Biochemist: The target is hydroxyacylglutathione hydrolase GloC from an unclassified Lentisphaerota organism: MENFRVIPVGMLAVNCYLVLDEAAERLFVVDPGDDADLIVAAAREMPHREAVILLTHAHVDHIGAVPEVARALKVKTVWLAPGDVPMYGSPSNNLLPYLAAVAGLPPTVSEWPWRDPELLSTPGHSRGGSCFYFRSRKILLSGDTLFAGSVGRTDFPGGDFALLEQGIREKILTLPDEVKVYPGHGPATTVGAERRNNPYLV

The starting nanobody, numbered sequentially along its chain, is: QVQLVESGGGLVQPRGSLRLSCAASGFSSRISNVSWYRQAPGKEREMVSTIRSGDSKTNYSDSVKGRFTISRDNAKNTVYLHMNSLKPEDTAVYYCNAFVGLAWPWGQGTQVTVSS

Structural biologist: All structures here are computed models, and the binding outcomes are predictions drawn from them, not measurements.

Biochemist: What happens with Val34 to Leu in the binder's CDR1 and Val100 to Ile in CDR3?

Structural biologist: The variant ranks far worse than the starting design, which stays the baseline. Originally, the Val34 backbone hydrogen-bonds to target Tyr200, and Val100 grazes target Arg153. Each edit adds just one carbon, yet no reliable complex emerges. Space may be tight, but either edit could be responsible.

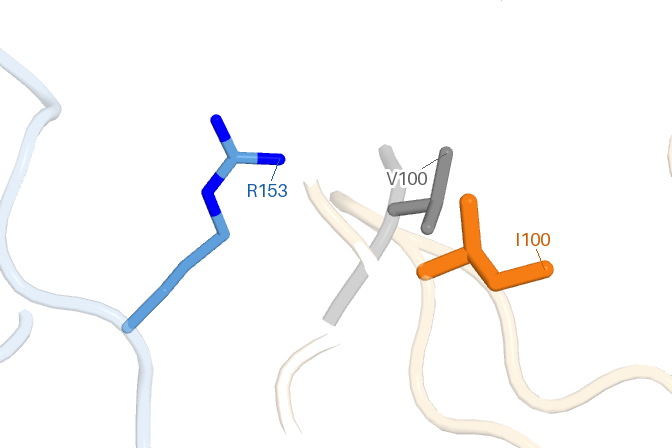
Val100 to Ile near target Arg153, with the old side chain gray, the new one orange and target residues blue. These views use one predicted model apiece and draw its polar contacts as dashes; only those that persist from model to model count as bonds in the text.

Biochemist: And Arg30 to Ser in CDR1, with Ser53 to Asp in CDR2?

Structural biologist: That pair comes out ahead in the prediction and becomes the baseline. Ser30 keeps the backbone hydrogen bond to target Arg153 and adds bonds to that arginine and to target Asp155. A small hydroxyl plausibly suits this spot better than a second positive charge. Asp53 preserves the hydrogen bonds to target Thr154, though its negative charge lies close to Asp155. The two contributions can't be separated.

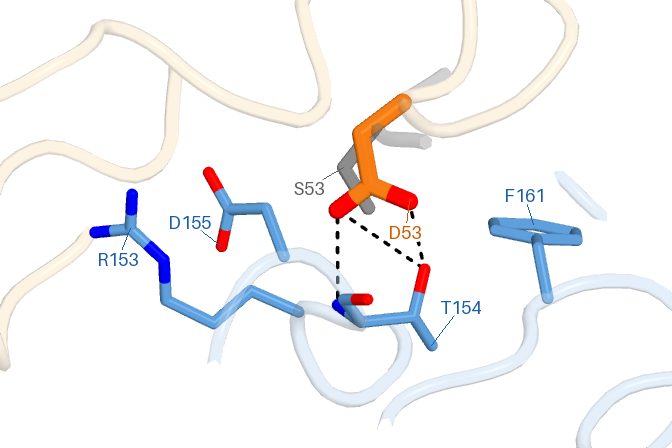
Ser53 to Asp beside target Arg153, Thr154, Asp155 and Phe161.

Biochemist: What about Gly54 to Glu in CDR2 and Phe99 to Asn in CDR3?

Structural biologist: This is a far poorer predicted binder. In the baseline, Gly54 has no consistent contact, while Phe99 rests against target Phe147 and Arg153. The edits add a charge and remove an aromatic ring, but the variant's placement is too uncertain to show which matters.

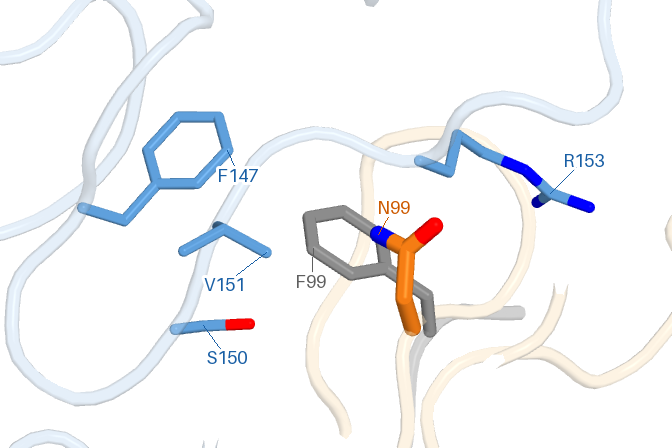
Phe99 to Asn, overlaid on the baseline pose, near target Phe147, Ser150, Val151 and Arg153.

Biochemist: Suppose Gly54 to Glu comes with Ser32 to Asp in CDR1.

Structural biologist: It also ranks far worse. Ser32 lies against target Arg153, so an aspartate might seem attractive, but target Asp155 is nearby too. Charge repulsion is possible, though there is no dependable pose to confirm it.

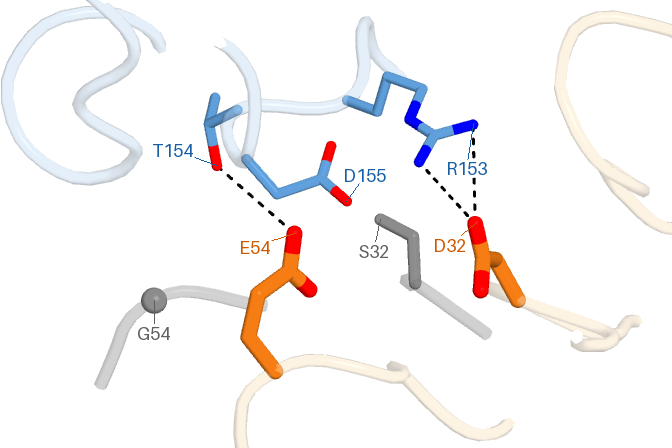
Ser32 to Asp and Gly54 to Glu, with target Arg153, Thr154 and Asp155.

Biochemist: How does Ser32 to Asp fare with Trp104 to Asn in CDR3?

Structural biologist: It falls far behind in the prediction. Trp104 covers target Phe147, Ser150, His185 and Gly186, a patch too broad for asparagine to span. But the variant's binding mode is unresolved, and Asp32 is present too, so the missing ring can't be singled out.

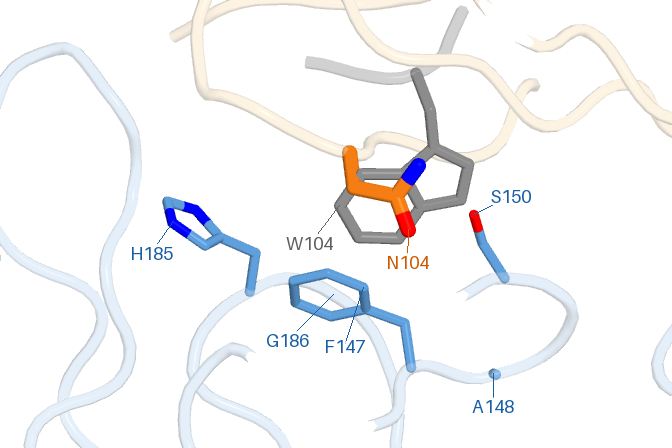
Trp104 to Asn by target Phe147, Ala148, Ser150, His185 and Gly186.

Biochemist: What do Val34 to Phe and Ser35 to Phe do in CDR1?

Structural biologist: They make a much poorer predicted binder. Both original residues hydrogen-bond to target Tyr200 through their backbones. Two large rings could displace that stretch of chain, though the model offers no trustworthy arrangement to inspect.

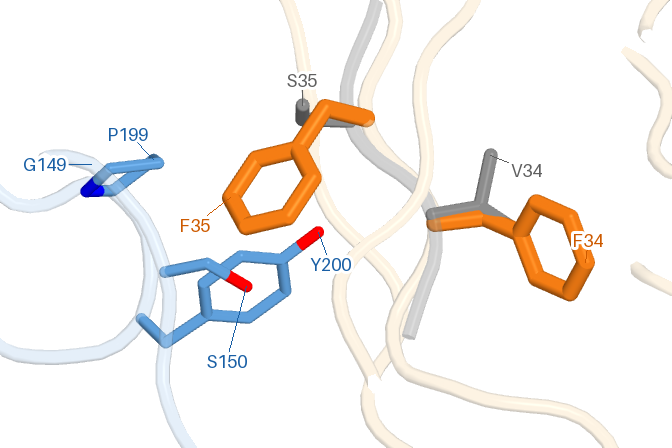
Ser35 to Phe and Val34 to Phe, overlaid on the baseline pose, near target Gly149, Ser150, Pro199 and Tyr200.

Biochemist: And Ser32 to Arg, with Asn97 to Ser in CDR3?

Structural biologist: The variant ranks far worse. Arginine puts a long, positive side chain where serine meets target Arg153, and Asn97 only brushes target Tyr200 to begin with. Crowding or repulsion at position 32 is a reasonable guess, but no convincing complex forms.

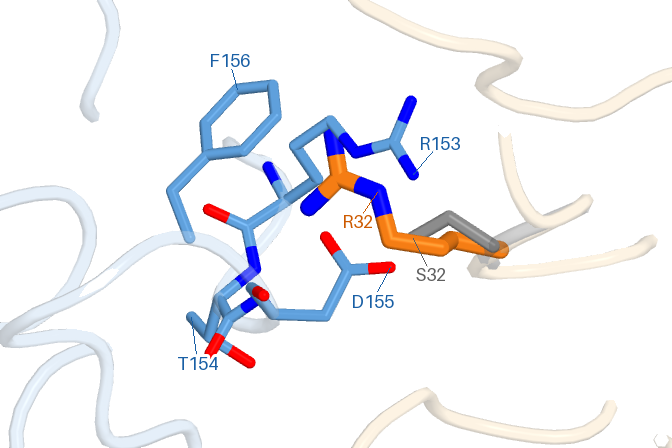
Ser32 to Arg, overlaid on the baseline pose, near target Arg153, Thr154, Asp155 and Phe156.

Biochemist: What about Ser32 to Asp together with Ser35 to Arg?

Structural biologist: That comes out far behind in the prediction, again without a reliable pose. Two small serines, one against target Arg153 and one bonded by its backbone to target Tyr200, become larger and charged. Either site may be unable to accommodate that.

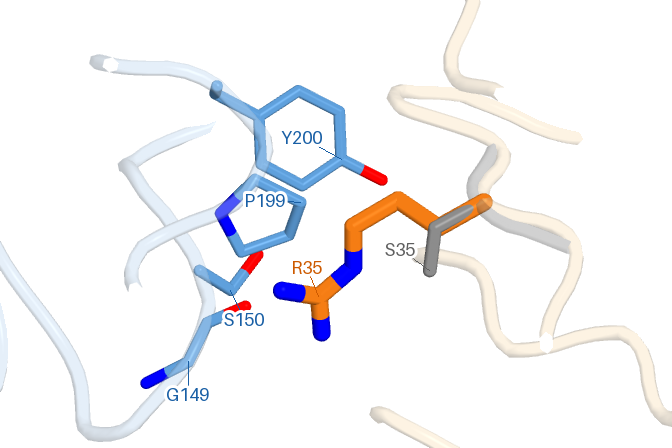
Ser35 to Arg, overlaid on the baseline pose, near target Gly149, Ser150, Pro199 and Tyr200.

Biochemist: Staying in CDR1, how do Ser28 to Asp and Asn33 to Arg fare?

Structural biologist: They rank far worse. Asp28 loses a faint contact with target Pro97. Asn33 hydrogen-bonds to the backbone of target Val151 and leans on Tyr200; arginine keeps both contacts and adds bonds to target Ser150 and Gly152. Elsewhere, binder Ser32 and Met47 gain contacts, but Ser30 loses a bond to target Arg153, Ser32 slips off that arginine, and Val34 loses its bond to Tyr200. The longer side chain may win its contacts at its neighbors' expense.

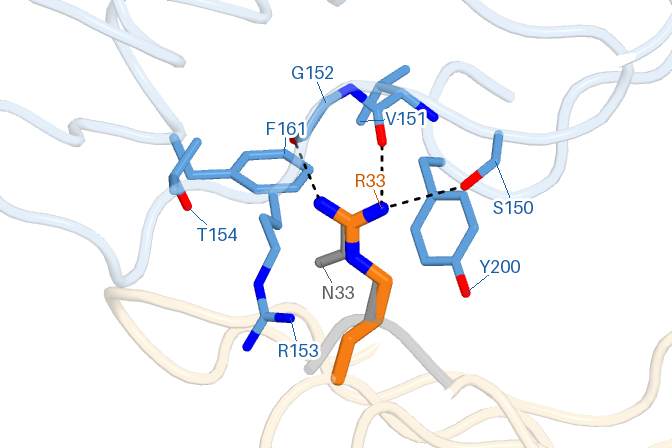
Asn33 to Arg among target Ser150, Val151, Gly152, Arg153, Thr154, Phe161 and Tyr200.

Biochemist: What of Ile51 to Leu in CDR2 and Val100 to Thr?

Structural biologist: The result is a far poorer predicted binder. Ile51 only skims target Tyr200, as Val100 does target Arg153, so the contacts don't explain why the pose becomes uncertain. These hydrophobic residues may support the nanobody's own loops.

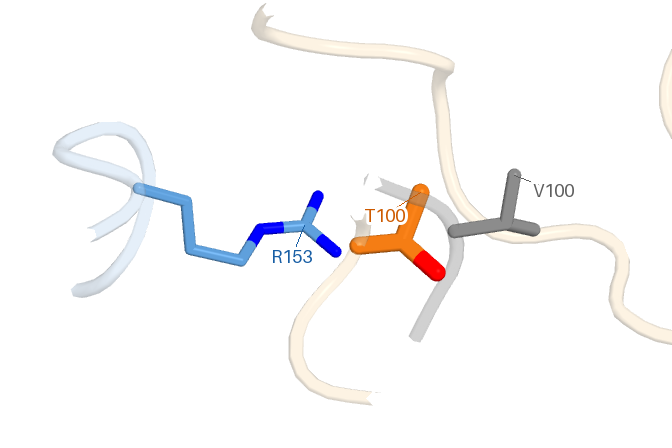
Val100 to Thr, overlaid on the baseline pose, near target Arg153.

Biochemist: And Asn33 to Ser with Asp53 to Thr?

Structural biologist: That ranks far worse too, with no dependable placement. In the baseline, Asn33 bridges target Val151 and Tyr200, and Asp53 hydrogen-bonds to target Thr154. Serine may be too short for that bridge. Threonine removes the like charge near target Asp155, but that doesn't rescue the pair.

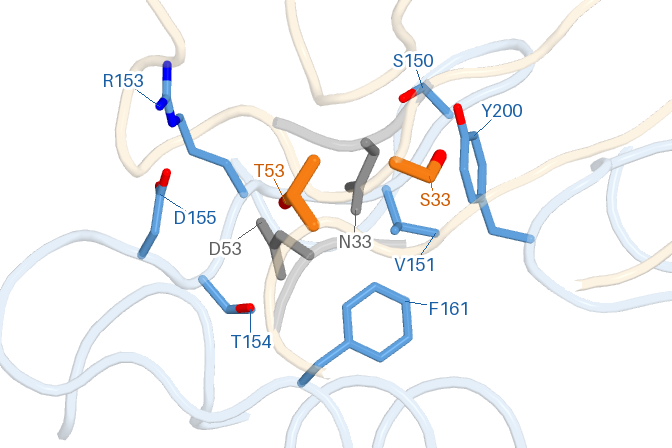
Asn33 to Ser and Asp53 to Thr, overlaid on the baseline pose, near target Ser150, Val151, Arg153, Thr154, Asp155, Phe161 and Tyr200.

Biochemist: What if Phe99 to Asn and Trp104 to Asn come together?

Structural biologist: The variant ranks far better and becomes the baseline. Asn99 stays against target Arg153 and hydrogen-bonds to the backbone of target Val151, which a phenyl ring cannot do. Asn104 retains only the contact with target Phe147. Binder Gln1 now reaches target Gly10, Met11 and Ala13, while binder Arg52 loses its salt bridge to target Glu165, and binder Ser35 and Asn59 each lose a hydrogen bond.

Removing both rings may let the nanobody settle differently. Each edit fares badly with its earlier partner, so the gain belongs to the combination.

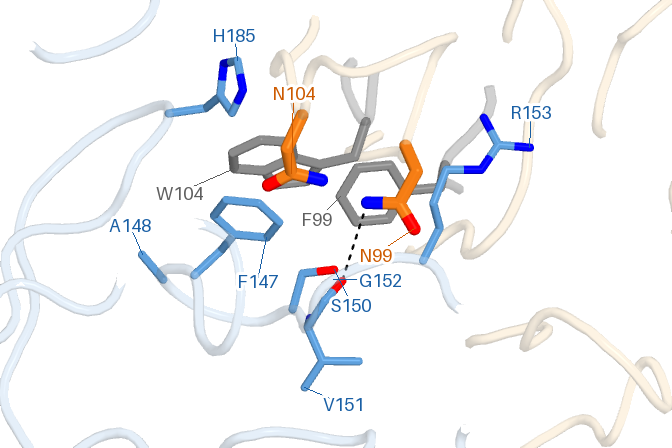
Phe99 to Asn and Trp104 to Asn by target Phe147, Ala148, Ser150, Val151, Gly152, Arg153 and His185.

Biochemist: On that baseline, what do Ser32 to Asp and Gly54 to Glu do?

Structural biologist: They come out behind in the prediction. Asp32 forms a salt bridge with target Arg153 but sits near the like charge of target Asp155. Glu54 gains contact with target Phe161, while binder Asp53 loses its hydrogen bonds to target Thr154. The salt bridge apparently doesn't offset the costs.

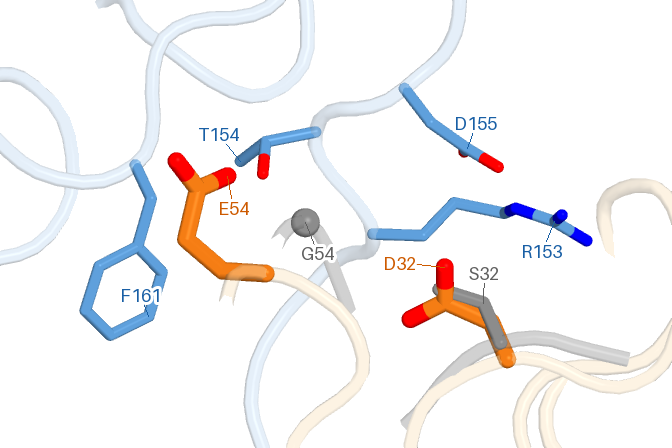
Ser32 to Asp and Gly54 to Glu beside target Arg153, Thr154, Asp155 and Phe161.

Biochemist: How about Ser28 to Ala, with Ala103 to Tyr in CDR3?

Structural biologist: This variant ranks far worse. Position 28 loses its backbone hydrogen bond to target Tyr98, and Tyr103 touches target Leu12 just as alanine does. Binder Phe27, Asn33 and Ser35 gain contacts, but Gln1 lets go of target Gly10, Met11 and Ala13. The added ring may push the nanobody's N-terminus away, though Ala28 could also contribute.

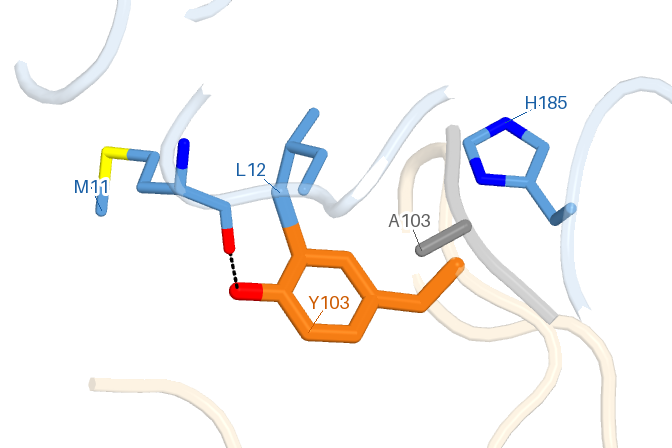
Ala103 to Tyr near target Met11, Leu12 and His185.

Biochemist: And Ser35 to Phe with Ile51 to Leu?

Structural biologist: It is a much poorer predicted binder. Phe35 exchanges a hydrogen bond to target Tyr200 for contact with target Gly149, Ser150, Pro199 and Tyr200, while position 51 remains marginal. Binder Trp106 reaches target Pro187, but binder Ser32, Thr50 and Asp53 lose contacts with Arg153, Tyr200 and Thr154, respectively. The ring may act as a wedge, consistent with the other bulky edits at 35.

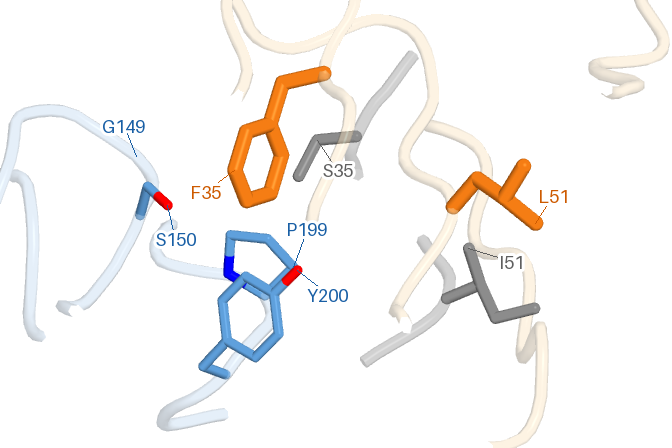
Ser35 to Phe and Ile51 to Leu near target Gly149, Ser150, Pro199 and Tyr200.

Biochemist: What happens with Val34 to Pro and Gly54 to Glu?

Structural biologist: The pair ranks better and becomes the baseline. Pro34 keeps the backbone hydrogen bond to target Tyr200, and the backbones of binder Asn33 and Ile51 now bond to it too, although Ser35 no longer does. Glu54 again meets target Phe161, and Asp53 again loses its bonds to target Thr154.

Proline may stiffen the loop without the bulk of leucine or phenylalanine. On the same baseline, Glu54 ranks worse with Asp32, so its partner matters, but its own value is unknown.

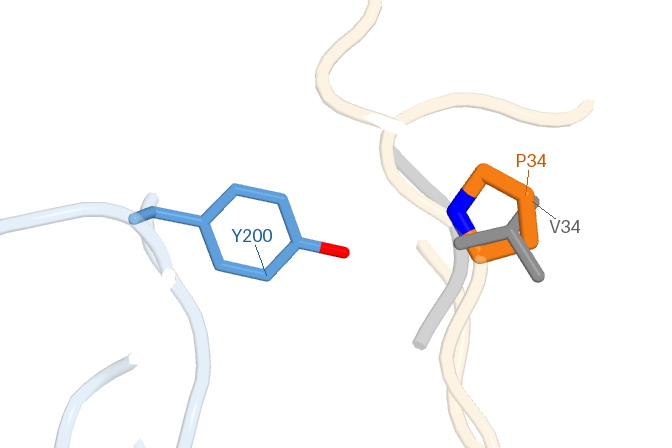
Val34 to Pro beside target Tyr200.

Biochemist: What about Asn99 to Arg and Asn104 to Tyr?

Structural biologist: They fall far behind in the prediction and aren't kept. Arginine replaces the amide bonded to target Val151 with a positive charge beside target Arg153, and tyrosine returns a ring next to target Phe147. Repulsion or crowding could be responsible, but the pose is too uncertain to tell.

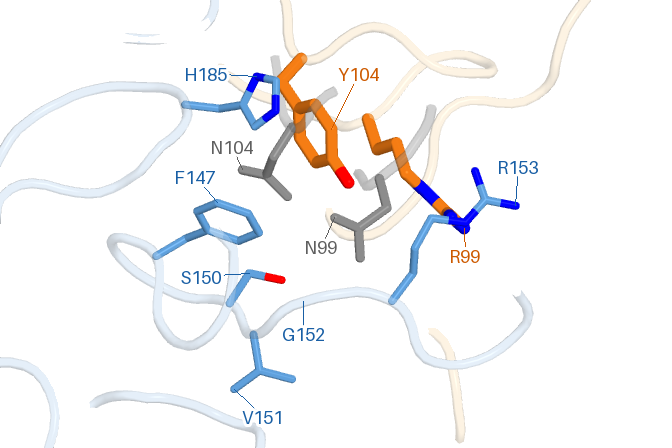
Asn99 to Arg and Asn104 to Tyr near target Phe147, Ser150, Val151, Gly152, Arg153 and His185.

Biochemist: Which design is best overall?

Structural biologist: The one carrying Arg30 to Ser, Val34 to Pro, Ser53 to Asp, Gly54 to Glu, Phe99 to Asn and Trp104 to Asn. It ranks far better than the start, with a confidently modeled interface: QVQLVESGGGLVQPRGSLRLSCAASGFSSSISNPSWYRQAPGKEREMVSTIRDEDSKTNYSDSVKGRFTISRDNAKNTVYLHMNSLKPEDTAVYYCNANVGLANPWGQGTQVTVSS

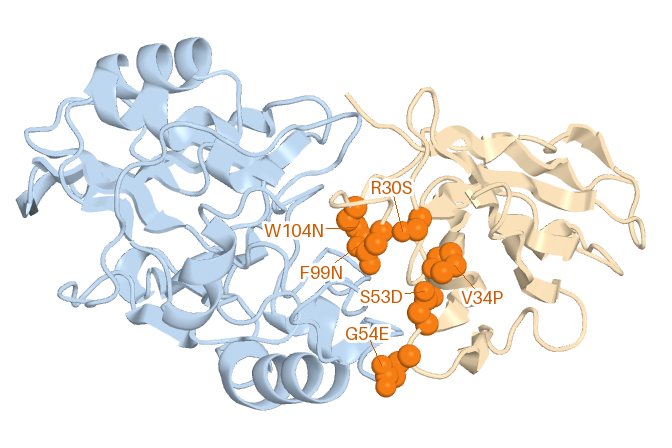
The whole final complex, with the target pale blue, the binder pale orange and side chains that differ from the start as orange spheres.

Biochemist: So what does this target want from a binder?

Structural biologist: The predictions favor small polar side chains around target Arg153: serine at binder positions 30 and 32, and asparagine at 99, paired with asparagine at 104 beside target Phe147. The Gly101 backbone also bonds to Arg153.

Target Tyr200 is another anchor, held by the backbones of binder Asn33, Pro34 and Ile51, with Thr50 and Arg52 resting against it. Binder Arg52 and Glu54 meet target Phe161. Hydrophobic side chains serve the patch around target Met11, Leu12, Leu95, Tyr98 and Phe156, which binder Val2, Phe27, Leu102 and Ala103 cover between them, though of these only Ala103 is varied.

The predictions disfavor variants with a charge at binder position 32, more bulk at 34, 35 or 103, or replacements for Ser28, Asn33, Ile51 or Val100. Because every edit comes paired, these are lessons about combinations, and extra contacts at one residue can come with a design that ranks worse overall.